# Side-chain swaps in a nanobody designed against ComK

The target was the competence protein ComK from Staphylococcus.

Target sequence: MTPIAKLLYFKSVIGPENLTISQFTTHQFTYPSTINNTLHYFLETHQKSYTLQIKQARQILKIRKFVPIYVKKDIILFPLKTQRAPIQYYINAHMITGLKSQGPQTIIFFENGFHITN

Starting nanobody, numbered sequentially along the chain: QVQLQESGGGLVQAGGSLRLSCAASGTDFIIIYTGWYRQAPGKEREFVAAILIGDITRYADSVKGRFTISRDNAKNTVYLQMNSLKPEDTAVYYCAVLVYYAGSLSFDLYWGQGTQVTVSS

Folding the sequences together gives this model.
């Protein structure tokens, strides 16, 4: 049986041209755009609007800055920056399988053993 | 700032039950993940069970069918119901809580101090 592809995170790749990696359990796809444009496109393919999702999340969570993005029940995306620079990740919290402390850092594990370090 | 309170451990006979609690308090964060890990003497800390935002639950294979994790959202408290306990479940159990701070776009991981669970044969 072929494993079902599930979105783990979007990752911004900074370079001469902005690229975004969409990391799935089974593969990754590189989109030739910024992470924000990639997110907007992704939301549109799920019949959602970035502006509306942000407005709704701010009202529900009482948070004024960056808020999580609800896409559907198994995709809730949390923006993460690992430096003071722009957002580096949108993490699907639904796919977190484990956690580990490594000094001052947190390692967040996803299905199939993929991880990021915060 | 997050503060964790753990409770519920102890000594129990094989086949018995215990219920662990992990309560998180504080402001300005969203709880993404609450789980338990356990560590027996001389072994590495291992995953036991977790409940994620959206009420998604995960269990280690060794505890499936015997342990149940649940959440009381009103109290920000997560419970681990441990049934049919075996001597090999003996360990220190640690609550792990991953929070998200929207103000800094970051996660932070908090660990409880640990609760001893001892299952006698």
């Amino acid at each position: 049986m072929t494993p079902i592809a599930k979105l783990l995170y979007f990752k911004s790749v900074i370079g001469p041209e902005n690229l975004t990696i969409s990391q799935f359990t089974t593969h990754q796809f590189t989109y030739p755009s910024t992470i924000n444009n990639t997110l907007h496109y992704f939301l549109e393919t799920h019949q959602k609007s970035y502006t509306l999702q942000i407005k709704q999340a701010r009202q529900i969570l009482k948070i004024r800055k960056f808020v999580p993005i609800y896409v559907k029940k198994d995709i809730i995306l949390f923006p993460l920056k690992t430096q003071r620079a722009p957002i580096q990740y949108y993490i699907n919290a639904h796919m977190i399988t484990g956690l580990k402390s490594q000094g001052p850092q947190t390692i967040i594990f996803f299905e199939n053993g993929f991880h990021i370090t915060n | 700032q997050v503060q964790l309170q753990e409770s519920g451990g102890g000594l129990v006979q094989a086949g018995g039950s215990l219920r662990l609690s992990c309560a998180a308090s504080g402001t300005d964060f969203i709880i993404i993940y609450t789980g338990w890990y356990r560590q027996a003497p001389g072994k590495e800390r291992e995953f036991v069970a977790a409940i994620l935002i959206g009420d998604i639950t995960r269990y280690a294979d060794s505890v499936k069918g015997r342990f149940t994790i649940s959440r009381d959202n009103a109290k920000n408290t997560v419970y681990l119901q441990m049934n049919s306990l075996k001597p090999e479940d003996t360990a220190v159990y640690y609550c792990a809580v991953l929070v998200y701070y929207a103000g800094s776009l970051s996660f932070d991981l908090y660990w409880g101090q640990g609760t001893q669970v001892t299952v006698s044969s």

All structures and effects described here were predicted, and none was measured.

## Tyr33 to Arg

With Tyr33 to Arg in CDR1, the binder's predicted hold on the target tightened greatly. Tyrosine had rested on target Ile96 and Leu99, whereas arginine lay against Thr97. Elsewhere, CDR2 gained contacts with target Lys73, Asp74 and Ile76, while binder Ile30 left target Pro68 and binder Tyr37 and Arg58 lost hydrogen bonds to the target backbone. The benefit may therefore have come from a resettling of the interface. This variant became the parent.

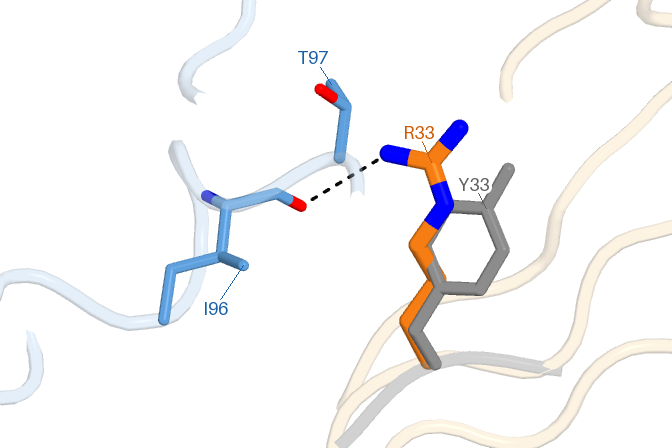
Tyr33 to Arg near target Ile96 and Thr97, with the old binder overlaid on the new pose (old side chain gray, new orange, target blue). The close-ups each come from a single predicted structure, whose polar contacts are dashed; the text goes by what most predictions agree on, which may be fewer bonds.

## Ile32 to Leu

When Ile32 to Leu was introduced in CDR1, the computed verdict for binding was essentially no change. Both isomers packed against target Phe78 and Ala93, suggesting that this nonpolar patch tolerated either branching pattern. The parent was retained.

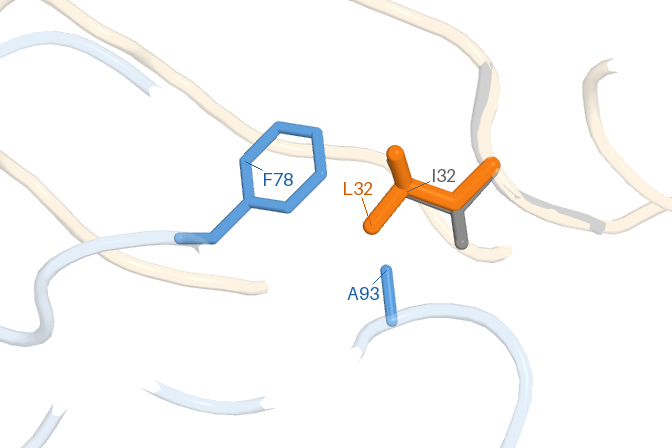
Ile32 to Leu beside target Phe78 and Ala93.

## Ile56 to Arg

When the binder carried Ile56 to Arg in CDR2, its predicted affinity held about steady. Arginine kept the contacts with target Lys73 and His94 but lost Asp74 and brought a like charge near Lys73. A new contact between binder Ile53 and target Phe78 may have compensated. The swap was not kept.

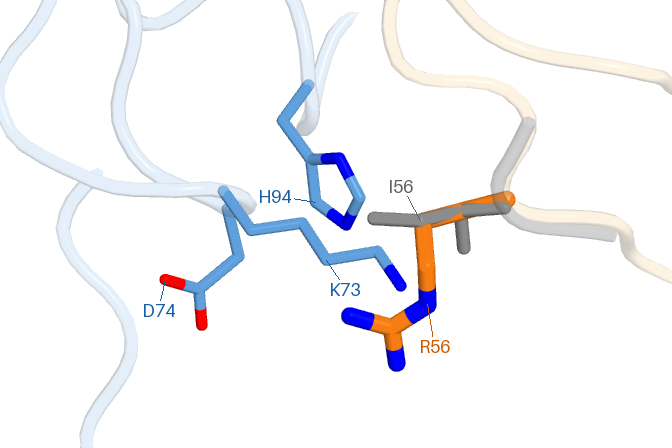
Ile56 to Arg near target Lys73, Asp74 and His94.

## Ile56 to Gln and Arg58 to His

With Ile56 to Gln and Arg58 to His in CDR2, the modelled hold loosened. Glutamine hydrogen-bonded to target His94 but left Lys73 and Asp74, and histidine did not replace the arginine's salt bridge to target Glu111. Either loss could have contributed.

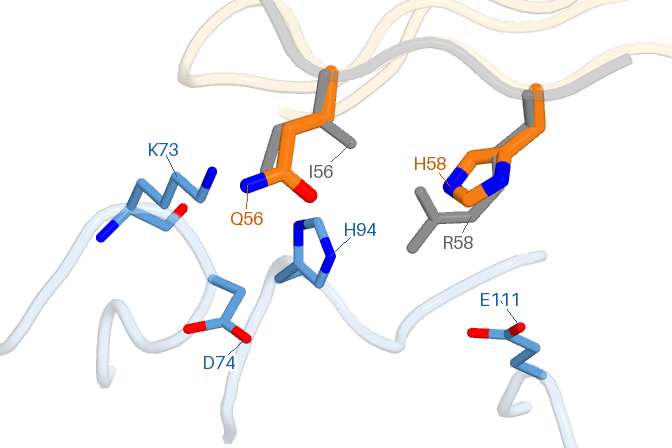
Ile56 to Gln and Arg58 to His near target Lys73, Asp74, His94 and Glu111.

## Arg33 to Leu

Once Arg33 to Leu was introduced in CDR1, the prediction was severely impaired binding. Arginine had contacted target Thr97, but the variant could not be placed reliably on the target. Since tyrosine had also fared much worse, arginine's flexible reach or charge probably mattered.

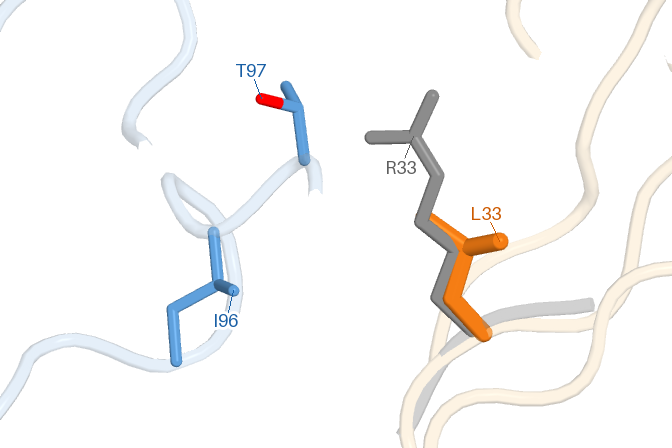
Arg33 to Leu, overlaid on the parent's pose, near target Ile96 and Thr97.

## Ile30 to His and Phe107 to Glu

In a binder carrying Ile30 to His in CDR1 and Phe107 to Glu in CDR3, predicted affinity fell sharply. No dependable binding arrangement emerged. Ile30 had touched target Leu61, and Phe107 had nestled among target Phe78, Leu80, Ile91, Ala93, Ile96 and Leu99. Burying a carboxylate there would probably be costly, although neither swap was tested alone.

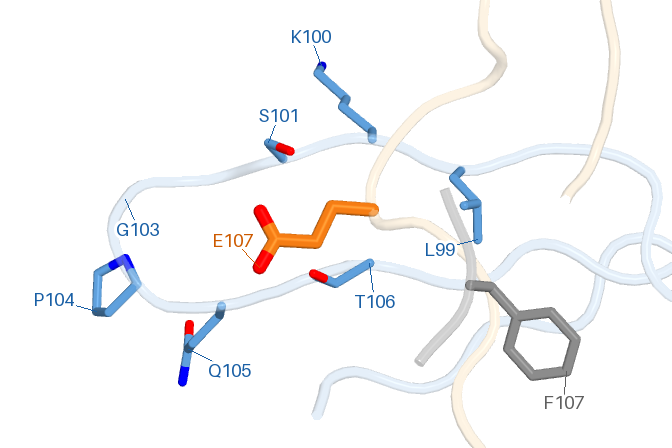
Phe107 to Glu, overlaid on the parent's pose, with target residues including Leu99, Ser101 and Thr106.

## Tyr100 to Phe

With Tyr100 to Phe in CDR3, the predicted hold weakened. The ring still lay against target Phe78 and Pro79 and also reached Pro68. Without the hydroxyl, however, it lost the hydrogen bond to the Pro79 backbone, the likely source of the penalty.

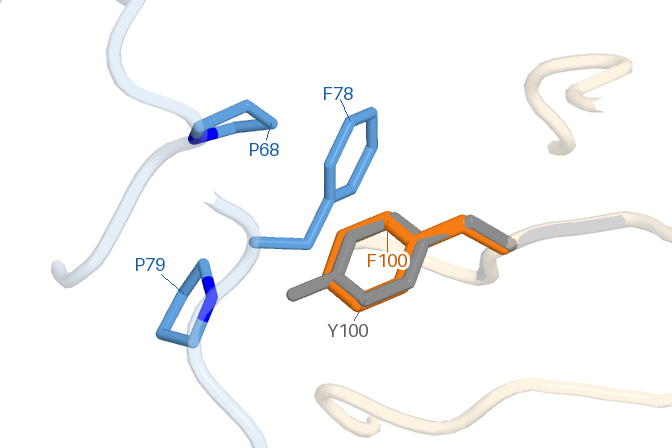
Tyr100 to Phe beside target Pro68, Phe78 and Pro79.

## Ile53 to Val and Ala102 to Pro

When Ile53 to Val in CDR2 and Ala102 to Pro in CDR3 were introduced, computed binding hardly changed. The shorter valine still reached target Ile76, while proline only grazed target Ile63, against which alanine had packed. The parent remained in place.

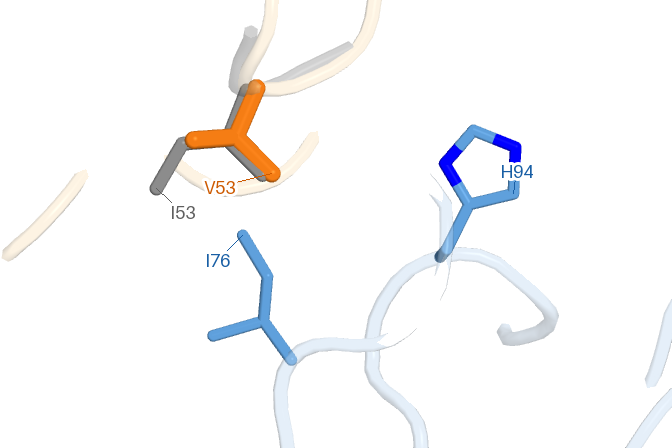
Ile53 to Val near target Ile76 and His94.

## Ile30 to Tyr and Ile53 to His

When the binder carried Ile30 to Tyr in CDR1 and Ile53 to His in CDR2, its expected affinity stayed about level. Histidine preserved the contact with target Ile76, but tyrosine lost target Leu61 and found no stable partner, suggesting that the Leu61 contact was dispensable here. Neither swap was kept.

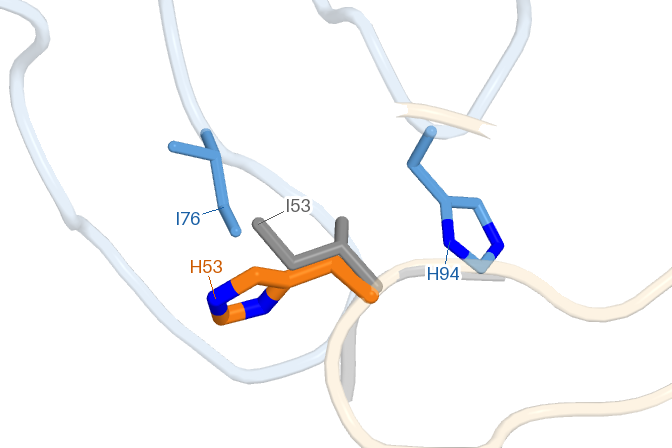
Ile53 to His near target Ile76 and His94.

## Asp28 to Phe and Ala102 to Pro

With Asp28 to Phe in CDR1 and Ala102 to Pro in CDR3, the modelled hold tightened. Neither residue at binder position 28 consistently touched the target, and proline traded alanine's packing on target Ile63 for glancing contact with Ile63 and Phe66. These contacts did not explain the gain. Both swaps entered the new parent.

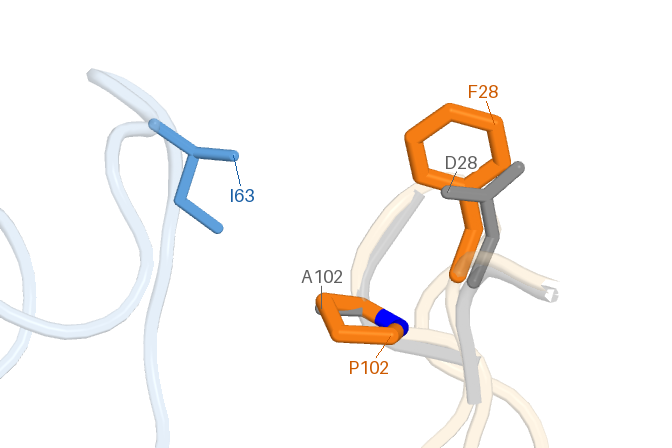
Ala102 to Pro and Asp28 to Phe, shown with target Ile63.

## Tyr100 to Trp

When Tyr100 to Trp was introduced in CDR3, the computed verdict for binding was impairment. Tryptophan retained the packing on target Pro68, Phe78 and Pro79 and the hydrogen bond to the Pro79 backbone. Binder Pro102 settled against target Ile63 while binder Ile53 left target Ile76, so the larger ring may have shifted the fit.

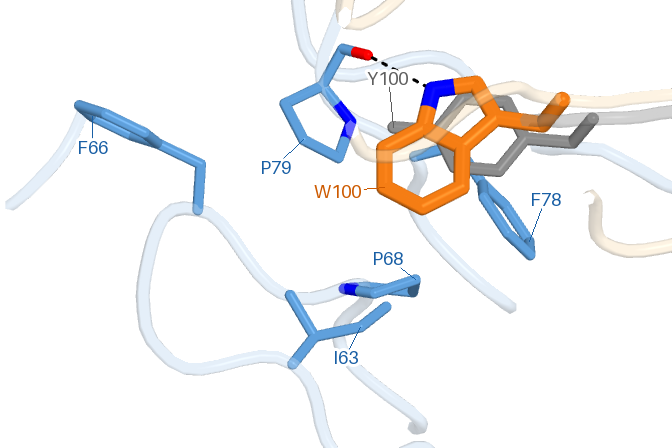
Tyr100 to Trp among target Ile63, Phe66, Pro68, Phe78 and Pro79.

## Ile32 to Val and Ile56 to Thr

In a binder carrying Ile32 to Val in CDR1 and Ile56 to Thr in CDR2, predicted affinity held roughly steady. Valine kept target Ala93 but lost Phe78. Threonine left target Lys73 but added a hydrogen bond to His94, perhaps offsetting the reduced packing. The parent was retained.

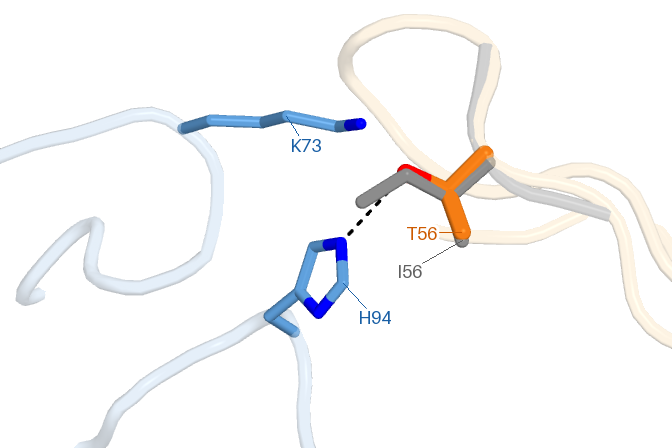
Ile56 to Thr near target Lys73 and His94.

## Ile30 to Ser and Ile53 to Val

With Ile30 to Ser in CDR1 and Ile53 to Val in CDR2, the predicted hold loosened drastically. The isoleucines had contacted target Leu61 and Ile76, respectively, and the variant's placement was uncertain. Val53 and Tyr30 had each been tolerated in earlier pairs, so the small, polar serine was the likelier cause, though it was not isolated.

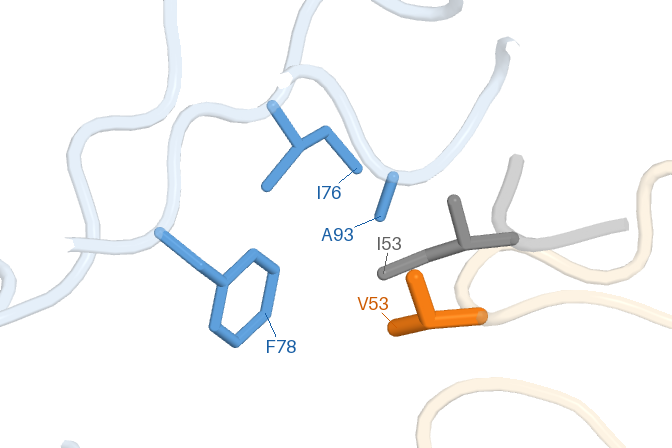
Ile53 to Val with target Ile76, Phe78 and Ala93.

## Ile30 to Val and Tyr100 to Arg

Once Ile30 to Val in CDR1 and Tyr100 to Arg in CDR3 were introduced, computed binding was greatly impaired. No trustworthy complex was obtained. The pair shortened the side chain facing target Leu61 and replaced the ring on nonpolar target Pro68, Phe78 and Pro79 with a charged chain. Either could have disrupted packing.

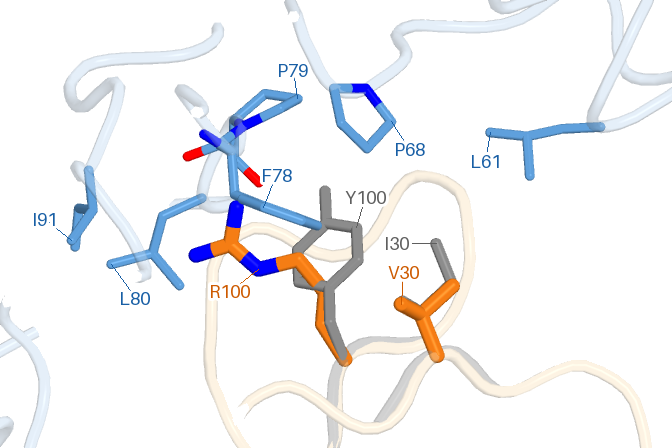
Tyr100 to Arg and Ile30 to Val, overlaid on the parent's pose, near target Leu61, Pro68, Phe78 and Pro79.

## Asp108 to Ala

When the binder carried Asp108 to Ala in CDR3, its expected affinity barely moved. Both residues only brushed target Leu99, consistent with a peripheral position where the charge mattered little. Aspartate stayed in the parent.

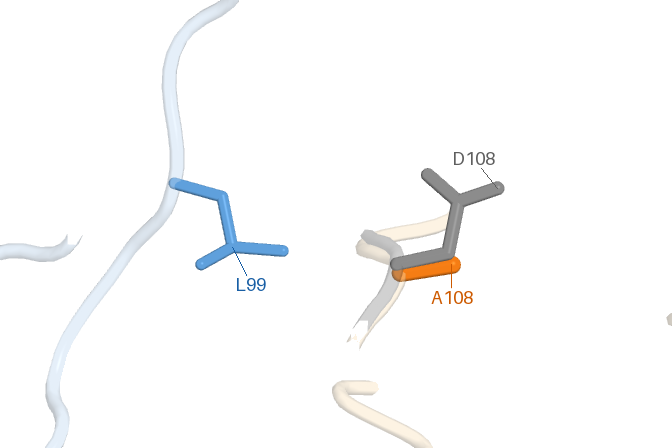
Asp108 to Ala beside target Leu99.

## Ile53 to Tyr and Tyr100 to His

With Ile53 to Tyr in CDR2 and Tyr100 to His in CDR3, the modelled hold loosened greatly. Tyr53 stayed on target Ile76, and His100 kept the hydrogen bond to target Pro79 but lost Pro68. Binder Arg33, Tyr53 and Arg58 even gained hydrogen bonds. The smaller, more polar histidine may have fitted poorly, but the contacts did not account for so large a decline.

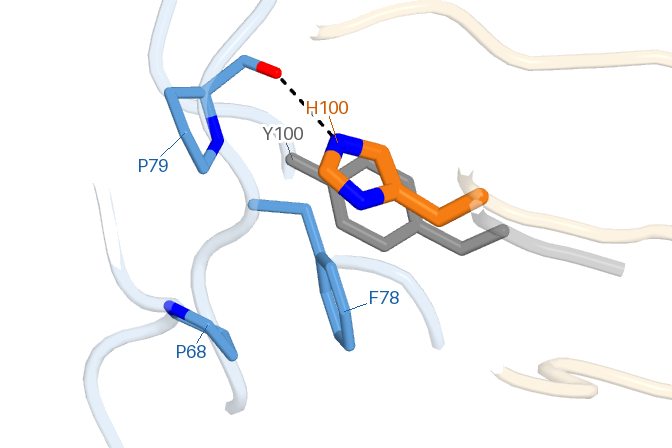
Tyr100 to His beside target Pro68, Phe78 and Pro79.

## Arg33 to Met and Tyr100 to Ile

When Arg33 to Met in CDR1 and Tyr100 to Ile in CDR3 were introduced, the prediction was much weaker binding. The variant lacked a well-defined position on the target. Methionine removed the charge beside target Thr97, and isoleucine offered neither a ring nor a hydroxyl to target Pro79. Earlier single swaps suggested that both changes could have been costly.

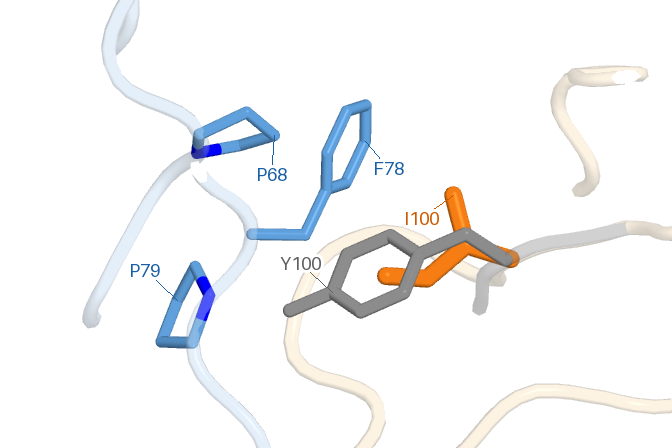
Tyr100 to Ile, overlaid on the parent's pose, near target Pro68, Phe78 and Pro79.

## Arg58 to Phe

In a binder carrying Arg58 to Phe in CDR2, predicted affinity fell steeply. Despite the like charge of nearby target Lys6, arginine had formed a salt bridge with target Glu111 and a hydrogen bond to His94. Phenylalanine merely skimmed His94, so the missing polar interactions probably drove the loss.

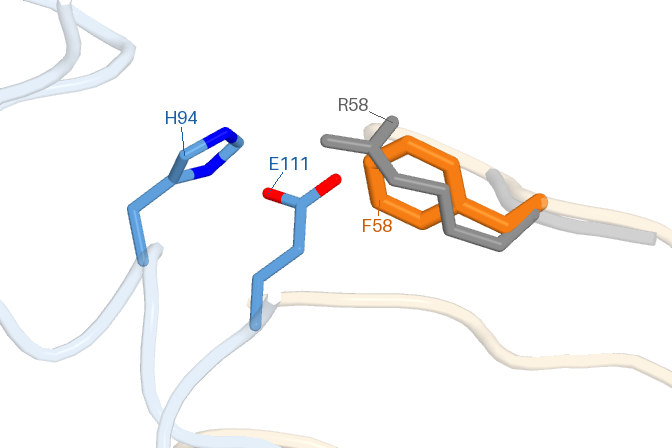
Arg58 to Phe near target His94 and Glu111.

## Leu109 to Gln

With Leu109 to Gln in CDR3, the predicted hold tightened. Glutamine preserved leucine's packing on target Leu99 and added a hydrogen bond to that residue's backbone, while binder Leu98 gained contact with target Gly98. The amide probably helped by supplying a polar anchor without sacrificing packing. The swap was kept.

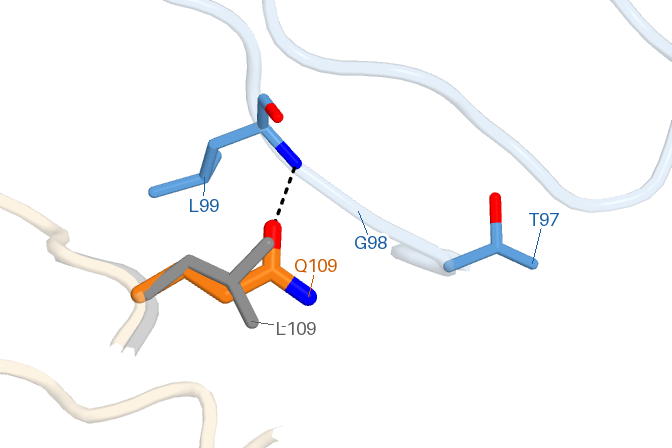
Leu109 to Gln beside target Thr97, Gly98 and Leu99.

## What the predictions favored

The best design combined Asp28 to Phe, Tyr33 to Arg, Ala102 to Pro and Leu109 to Gln, and was predicted to bind far better than the starting nanobody.

Final sequence: QVQLQESGGGLVQAGGSLRLSCAASGTFFIIIRTGWYRQAPGKEREFVAAILIGDITRYADSVKGRFTISRDNAKNTVYLQMNSLKPEDTAVYYCAVLVYYPGSLSFDQYWGQGTQVTVSS

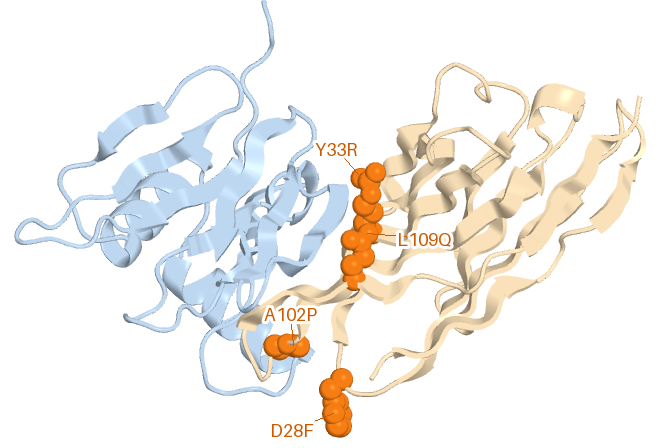
The final complex, with the target pale blue, the binder pale orange and side chains differing from the start as orange spheres.

The predictions favored a CDR3 that combined nonpolar packing with hydrogen bonds to the target backbone. Binder Tyr100 did both at target Pro79, as did binder Gln109 at target Leu99. Binder Phe107 covered the hydrophobic patch around target Phe78 and Ile91, and binder Leu105, which was never varied, paired backbone to backbone with target Lys81. Outside CDR3, arginine was preferred at binder position 33, beside target Thr97, and at 58, within reach of target Glu111. Binder Phe28 and Pro102 helped as a pair, for unclear reasons.

Binder positions 32, 53, 56 and 108 accepted some swaps with little predicted effect. The predictions argued against nonpolar replacements for either arginine and against every tested substitute for Tyr100, even aromatic ones. Less directly, from paired swaps, they also disfavored a small polar residue at binder position 30 and a negative charge at 107.